Edits to a minibinder against a RelE/ParE family toxin

A tryptophan, the only one in the target, sits among leucines and alanines on a largely helical site bordered by charged residues. The target is a type II toxin-antitoxin system RelE/ParE family toxin from the Erythrobacter/Porphyrobacter group.

Target sequence: MTAATRYSQAARGDLLDIWLHIAADDVTAADNQLGRLEAAVTRLRDFPDIGHHREDAGRSLRVLLQDSFLIIYRHEPDAGVVTIERIVHGSRNLTAIFDA

The starting binder, with three helices and 79 residues: MNIRKKVRKLLAKLLSFMFSEEDVDPFEDLRKNGGKKIKKFFKKNRSEVEEIKEELKKSKNPDDKKAGKILEKFLKYAE

Co-folded model of the target and the binder:
């Protein structure tokens, strides 16, 4: 059974920021990067628990790496929902992510 | 207001403009509509964006200069 996906306001901002930085030079490349990120989120709908569990970061928080980006998400199995919380470049530390 | 706050405020306006419909998948929305929406936003807000772009380009911070170049490219895209 496929989980529903939701996106935090922060994750929507992250997606826009990613798209803007690439699209300024090459819209096709920006769309391709979003396509790869979208494919990773599609895998999470089918297999919500494939990301690394982060016990010290909170209850249901998980992290999946796609290219140079970390997809930070929660899975709520009782609701059948995956919530995408952040999508960030892998060089950023996790403290900075949660402070934003 | 410092330039970082001005940029954050501009990005918040842009975010609200780009994702006004909560039920739409943001990946699909950006791919289908992103170009048209960004043109409309930059036309509507040209004066504010021009001011922020010029201030960013004067900064000694390389990330600010990069952001200014990005704004400049979208201003030309929206012409």

All structures and outcomes described here were predicted by computation, and none was tested in an experiment. Each step applied its edits to the best binder so far, called the template.

Step 1. L15Q/F74L changed binder Leu15, which lay against target Arg12, Gly13 and Leu16, and binder Phe74, which covered target Leu20, Ala23 and Ala24. Affinity was expected to stay about the same, and the starting design remained the template. Gln15 hydrogen-bonded to the backbone of target Gln9, Leu74 kept target Leu20 and Ala24, and binder Tyr77 reached target Val27. These gains may have balanced the lost packing.

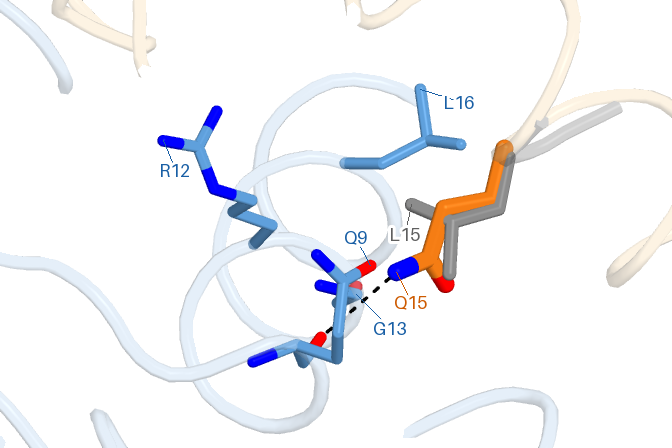
L15Q beside target Gln9, Arg12, Gly13 and Leu16, with the old side chain gray, the new one orange and target residues blue. In every panel, a dashed line is a polar contact in that particular model; the text follows the consensus of the predictions, so the two can differ.

Step 2. L14D/E22D replaced binder Leu14, which rested on target Leu16 and Leu20, and the binder's loop residue Glu22, whose backbone hydrogen-bonded to target Arg12. The pair was expected to reduce affinity. Asp14 found no steady partner, and Asp22 only grazed target Arg12. Either loss could have been responsible.

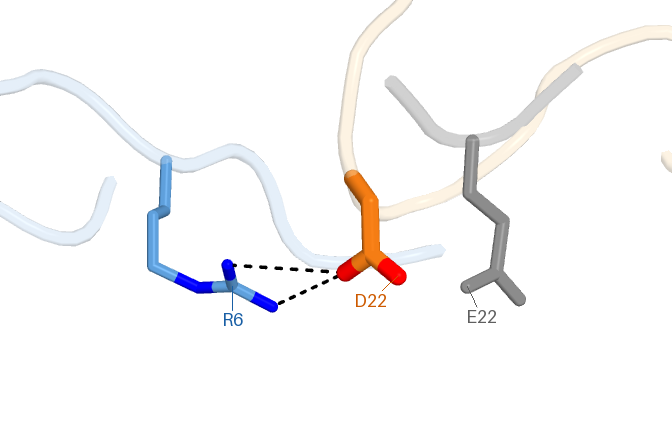
E22D near target Arg6, with the old binder laid onto the new pose.

Step 3. L14R/F27Y again replaced the leucine over target Leu16 and Leu20, along with binder Phe27, which sat among target Tyr7, Leu15, Leu34, Leu37, Glu38 and Val41. A large reduction in affinity was expected. The binder could not be placed with confidence, so no new contacts could be read. A hydroxyl may be costly in that mostly nonpolar pocket, but the arginine could also have contributed.

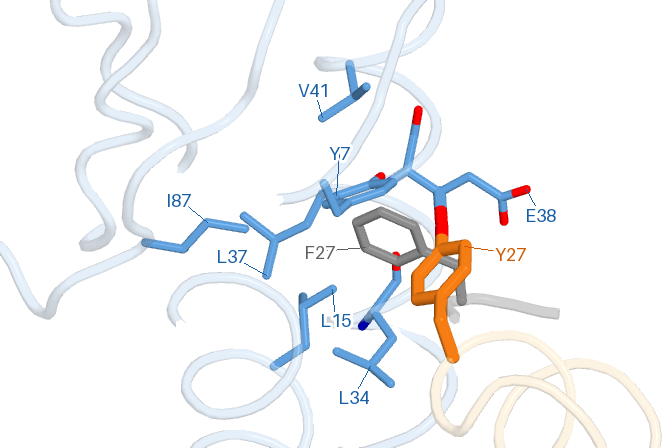
F27Y among target Tyr7, Leu15, Leu34, Leu37, Glu38, Val41 and Ile87.

Step 4. L14A/I70V shortened binder Leu14, over target Leu16 and Leu20, and binder Ile70, which met target His21 and Ala24 from the third helix. Together they were expected to reduce affinity. Ala14 only brushed target Leu16, while Val70 kept target Ala24 but lost His21. Thinner packing at one or both positions was the likely cause.

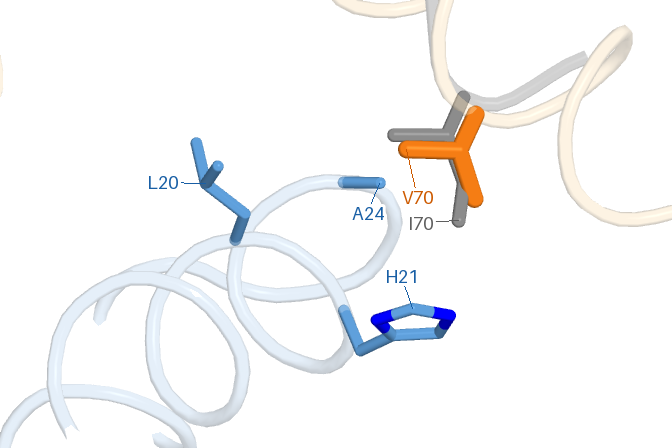
I70V beside target Leu20, His21 and Ala24.

Step 5. E22R/R31P altered binder Glu22, with its backbone bond to target Arg12, and binder Arg31, which leaned on target Asp31 and formed a salt bridge with target Glu38. Affinity was expected to fall. Arg22 made no lasting contact, while Pro31 touched target Asp31 and Leu34. Proline may have strained this part of the second helix, although the step did not separate the edits.

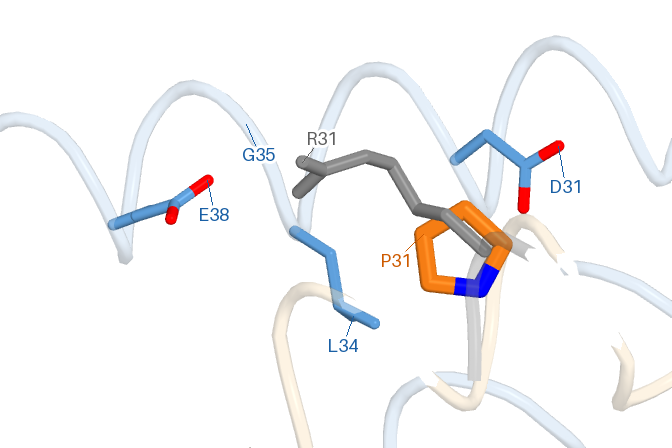
R31P beside target Asp31, Leu34, Gly35 and Glu38.

Step 6. P26L/I70W enlarged binder Pro26, which lay on target Tyr7 and Leu15, and binder Ile70, next to target His21 and Ala24. This was expected to reduce affinity sharply. Leu26 kept the proline's partners and added target Arg12, while Trp70 shifted onto target Leu20. The contacts hardly explained so large a loss. Perhaps the proline shaped the start of its helix, or the indole was too bulky.

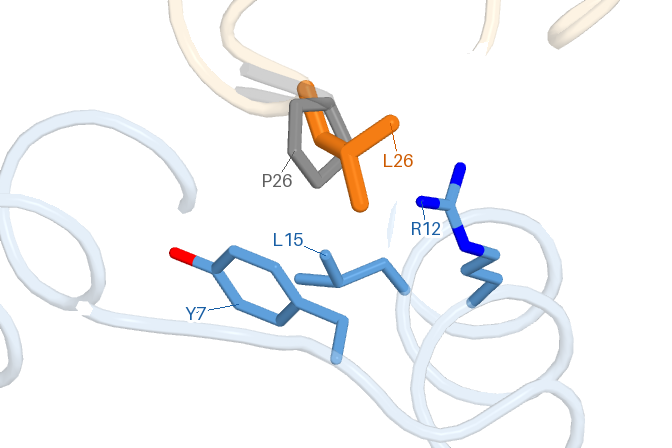
P26L beside target Tyr7, Arg12 and Leu15.

Step 7. L11R/Y77R replaced binder Leu11, which only skimmed target Leu20, and binder Tyr77, which had no steady partner. The edits were expected to enhance affinity, and both entered the template. Arg11 formed a salt bridge with target Asp17 and lay against target Phe98. Arg77 hydrogen-bonded to the backbone of target Ala23 and Ala24, near the end of a helix, where free carbonyls suit a guanidinium group. Both underused positions had gained polar partners, and either or both could explain the gain.

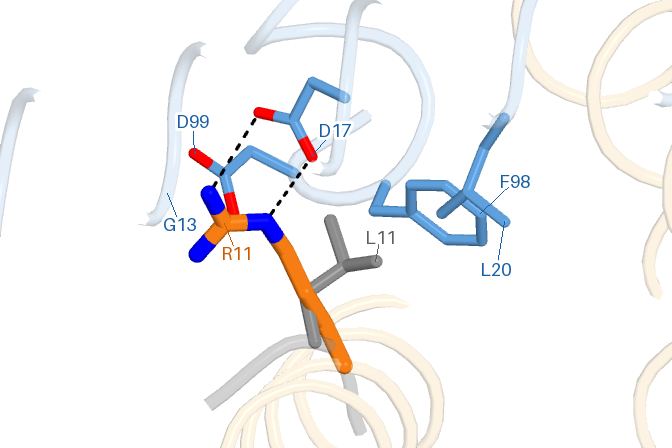
L11R with target Gly13, Asp17, Leu20, Phe98 and Asp99.

Step 8. L14E/D25N changed binder Leu14, still on target Leu16 and Leu20, and binder Asp25, which sat near the like charge of target Glu38. No appreciable change in affinity was expected, and neither edit was kept. Asn25 hydrogen-bonded to target Glu38, while Glu14 made only glancing contact with the leucines. Relief of repulsion may have offset the lost packing, or both effects may have been small.

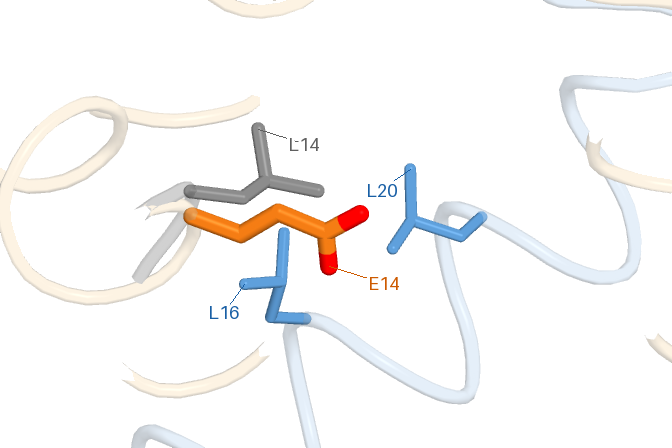
L14E beside target Leu16 and Leu20.

Step 9. L14A/I38K trimmed the same binder leucine over target Leu16 and Leu20 and replaced binder Ile38, which rested on target Trp19 and Leu20. Expected affinity dropped steeply. Ala14 scarcely reached target Leu16, while Lys38 kept the isoleucine's partners. A charge against this nonpolar patch was plausibly costly, though its effect was not isolated from the alanine's.

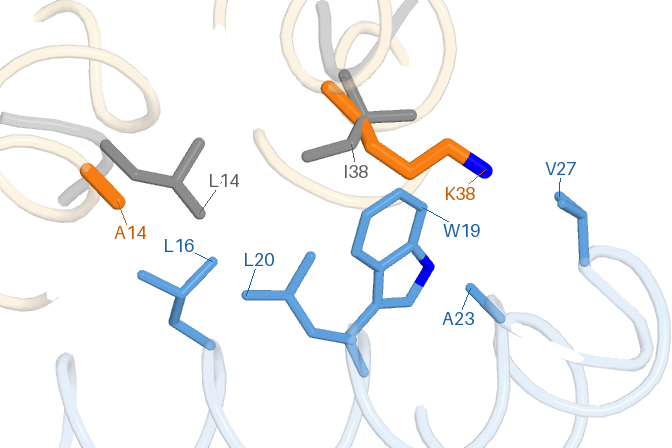
I38K and L14A with target Leu16, Trp19, Leu20, Ala23 and Val27.

Step 10. R31M exchanged the binder arginine that touched target Asp31 and paired with target Glu38. This single edit was expected to enhance affinity and was carried forward. Met31 gave up the salt bridge and lay across target Asp31, Leu34 and Gly35. A flexible, helix-compatible nonpolar chain apparently suited this surface better than an ion pair, helped by the room that a glycine leaves.

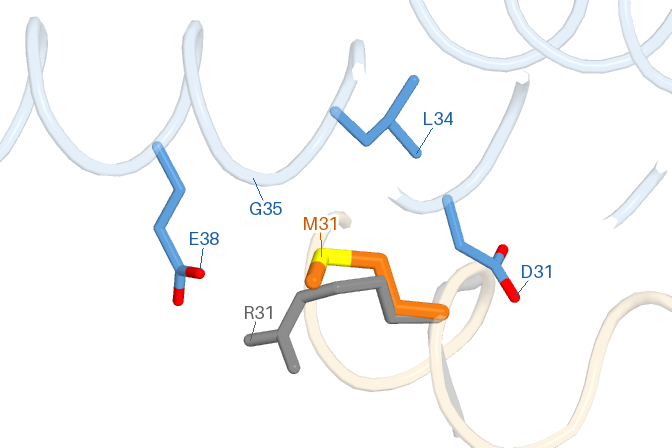
R31M beside target Asp31, Leu34, Gly35 and Glu38.

Step 11. L15P/I38V changed binder Leu15, then on target Leu16, and binder Ile38, on target Trp19 and Leu20. Enhanced affinity was expected, and this design became the template. Pro15 kept target Leu16, and Val38 kept only target Trp19. Binder Val7 and Arg11 left target Phe98, and binder Leu14 loosened from target Leu16. These losses did not explain the gain, which may have reflected a subtle reseating of the helices.

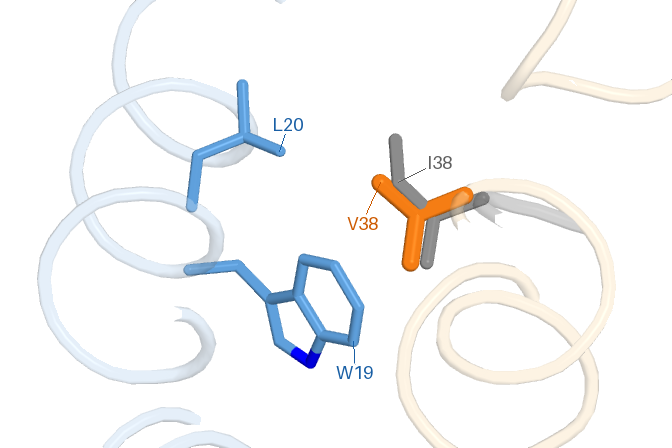
I38V beside target Trp19 and Leu20.

Step 12. P15I/I70V replaced binder Pro15, against target Leu16, and binder Ile70, by then only in light contact with target His21 and Ala24. The combination was expected to reduce affinity. Ile15 met target Gly13 instead of Leu16, Val70 settled on target Ala24, and binder Lys73 lost its packing against target Asp25. The branched isoleucine may have fitted less well than proline, but the valine could have shared the blame.

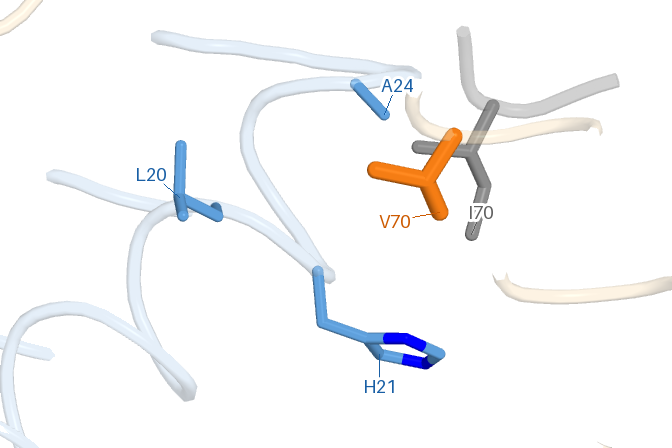
I70V with target Leu20, His21 and Ala24.

Step 13. R77W replaced the binder arginine that by then hydrogen-bonded to the backbone of target Ala23, Ala24 and Asp25. A reduction in affinity was expected. Trp77 rested on target Val27, and those hydrogen bonds were gone. As the only edit, it suggested that capping the end of the target helix was worth more than nearby aromatic packing.

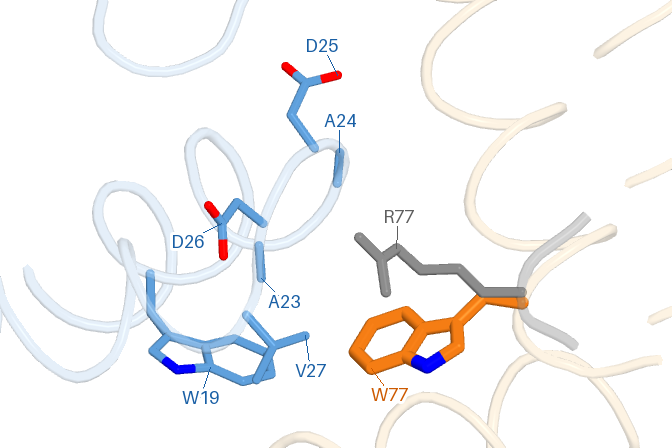
R77W with target Trp19 and the stretch from Ala23 to Val27.

Step 14. G35A/E54D changed binder Gly35, just within reach of target Trp19 and Val27, and binder Glu54, which had no stable contact. Expected affinity was essentially unchanged, so the template stood. Ala35 touched target Val27, and Asp54 remained unengaged. The added methyl group probably buried too little surface to matter.

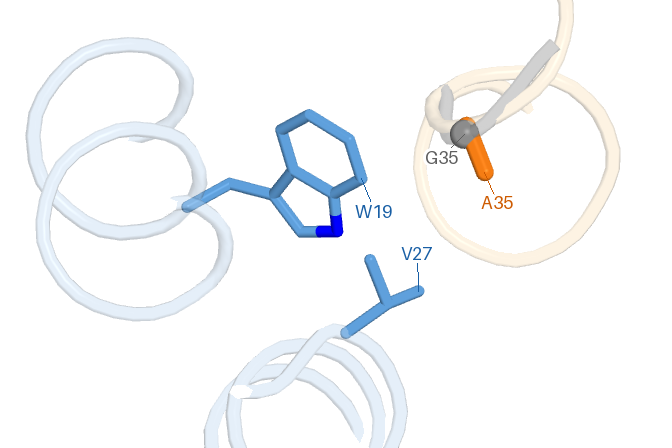
G35A beside target Trp19 and Val27.

Step 15. S47K replaced a serine in the binder's second helix that had no steady target partner. It was expected to leave affinity much as it was and was not adopted. Lys47 found no partner either, presumably because it lay too far from the interface.

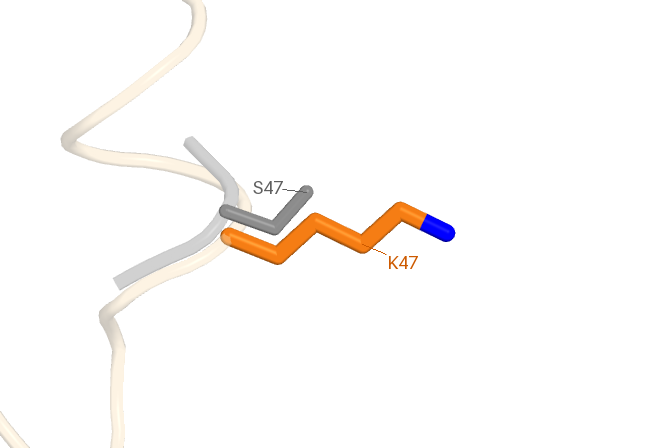
S47K, with no target residue close enough to be drawn.

Step 16. E22R, this time alone, reversed the charge of a binder loop residue that only grazed target Gln9 and Arg12. Affinity was expected to hold steady, and the template kept its glutamate. Arg22 made no persistent contact. This pointed to Pro31 as the likelier problem in step 5, although the template had changed since then.

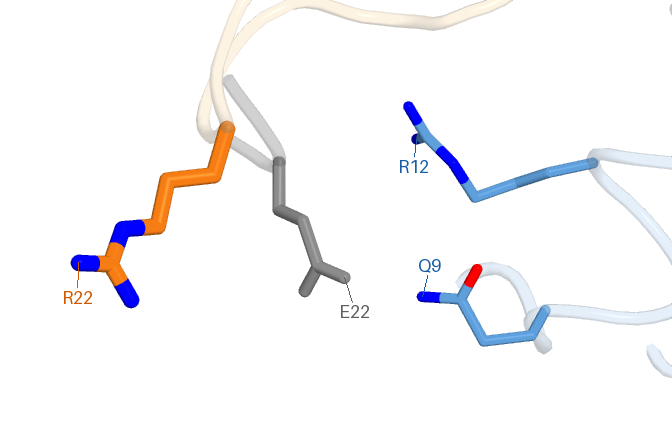
E22R near target Gln9 and Arg12.

Step 17. F27Y/E28Q altered binder Phe27, in the pocket of target Tyr7, Leu15, Leu34, Leu37, Glu38 and Val41, and binder Glu28, near the like charge of target Glu38. The edits were expected to reduce affinity greatly. Tyr27 hydrogen-bonded to target Tyr7 but lost target Val41, and Gln28 hardly met target Glu38. Since removing a repulsion seemed unlikely to hurt, and step 3 also contained F27Y, the hydroxyl was the leading suspect, though it was never tried alone.

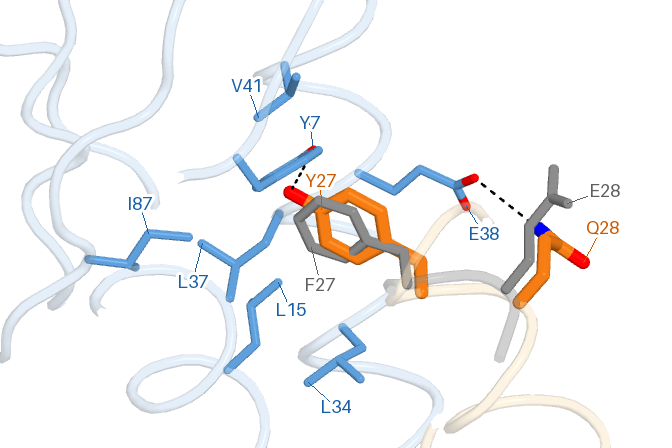
F27Y and E28Q with target Tyr7, Leu15, Leu34, Leu37, Glu38 and Val41.

Step 18. L14M/P15I changed binder Leu14, by then only brushing target Leu16 and Leu20, and binder Pro15, on target Leu16. Lower affinity was expected. Met14 reached target Leu16, and Ile15 again moved to target Gly13. Target Asp25 lost both its packing with binder Lys73 and its backbone bond from binder Arg77. The resemblance to step 12 suggested that isoleucine at position 15 disturbed the wider fit.

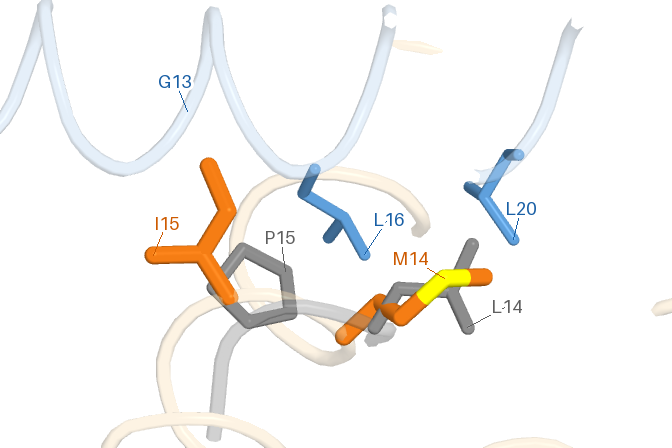
L14M and P15I beside target Gly13, Leu16 and Leu20.

The best design overall came from step 11 and carried L11R/L15P/R31M/I38V/Y77R. Together these edits were expected to enhance affinity greatly over the start, and the interface was predicted with confidence.

Final sequence: MNIRKKVRKLRAKLPSFMFSEEDVDPFEDLMKNGGKKVKKFFKKNRSEVEEIKEELKKSKNPDDKKAGKILEKFLKRAE

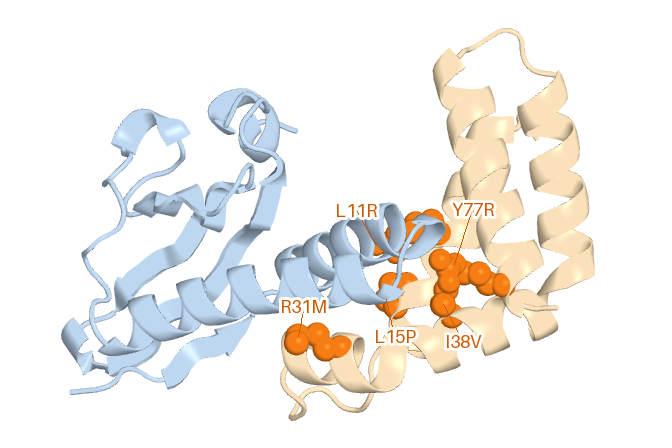
The whole final complex, with the target pale blue, the binder pale orange and side chains that differ from the start as orange spheres.

Against this target, the predictions favored a nonpolar core with polar anchors at its edges. Binder Phe27 filled the pocket between target Tyr7, Leu15, Leu34, Leu37, Glu38 and Val41, supported by binder Pro26 and Leu30. Methionine at binder position 31 extended that surface over target Leu34 and Gly35. Binder Pro15, Met18, Phe19 and Val38 covered the patch around target Leu16 and Trp19, while binder Phe74 lay on target Leu20, Ala23 and Ala24. Compact nonpolar residues at binder positions 15 and 38 were favored as a pair.

At the edges, the favored side chains were long and basic: binder Arg11 facing target Asp17, binder Lys73 facing target Asp25, and binder Arg77 bonding to the target backbone from Ala23 to Asp25. The evidence was cleanest for binder Met31 and Arg77, each examined by a single edit.

The predictions argued against tryptophan at binder position 77. Less certainly, because the edits came in pairs, they also disfavored tyrosine at 27, lysine at 38, proline at 31, isoleucine at 15, valine at 70, and the combination of leucine at 26 with tryptophan at 70. No design that replaced binder Leu14 was expected to enhance affinity, and the edits tried at binder positions 22, 35, 47 and 54 offered no predicted gain.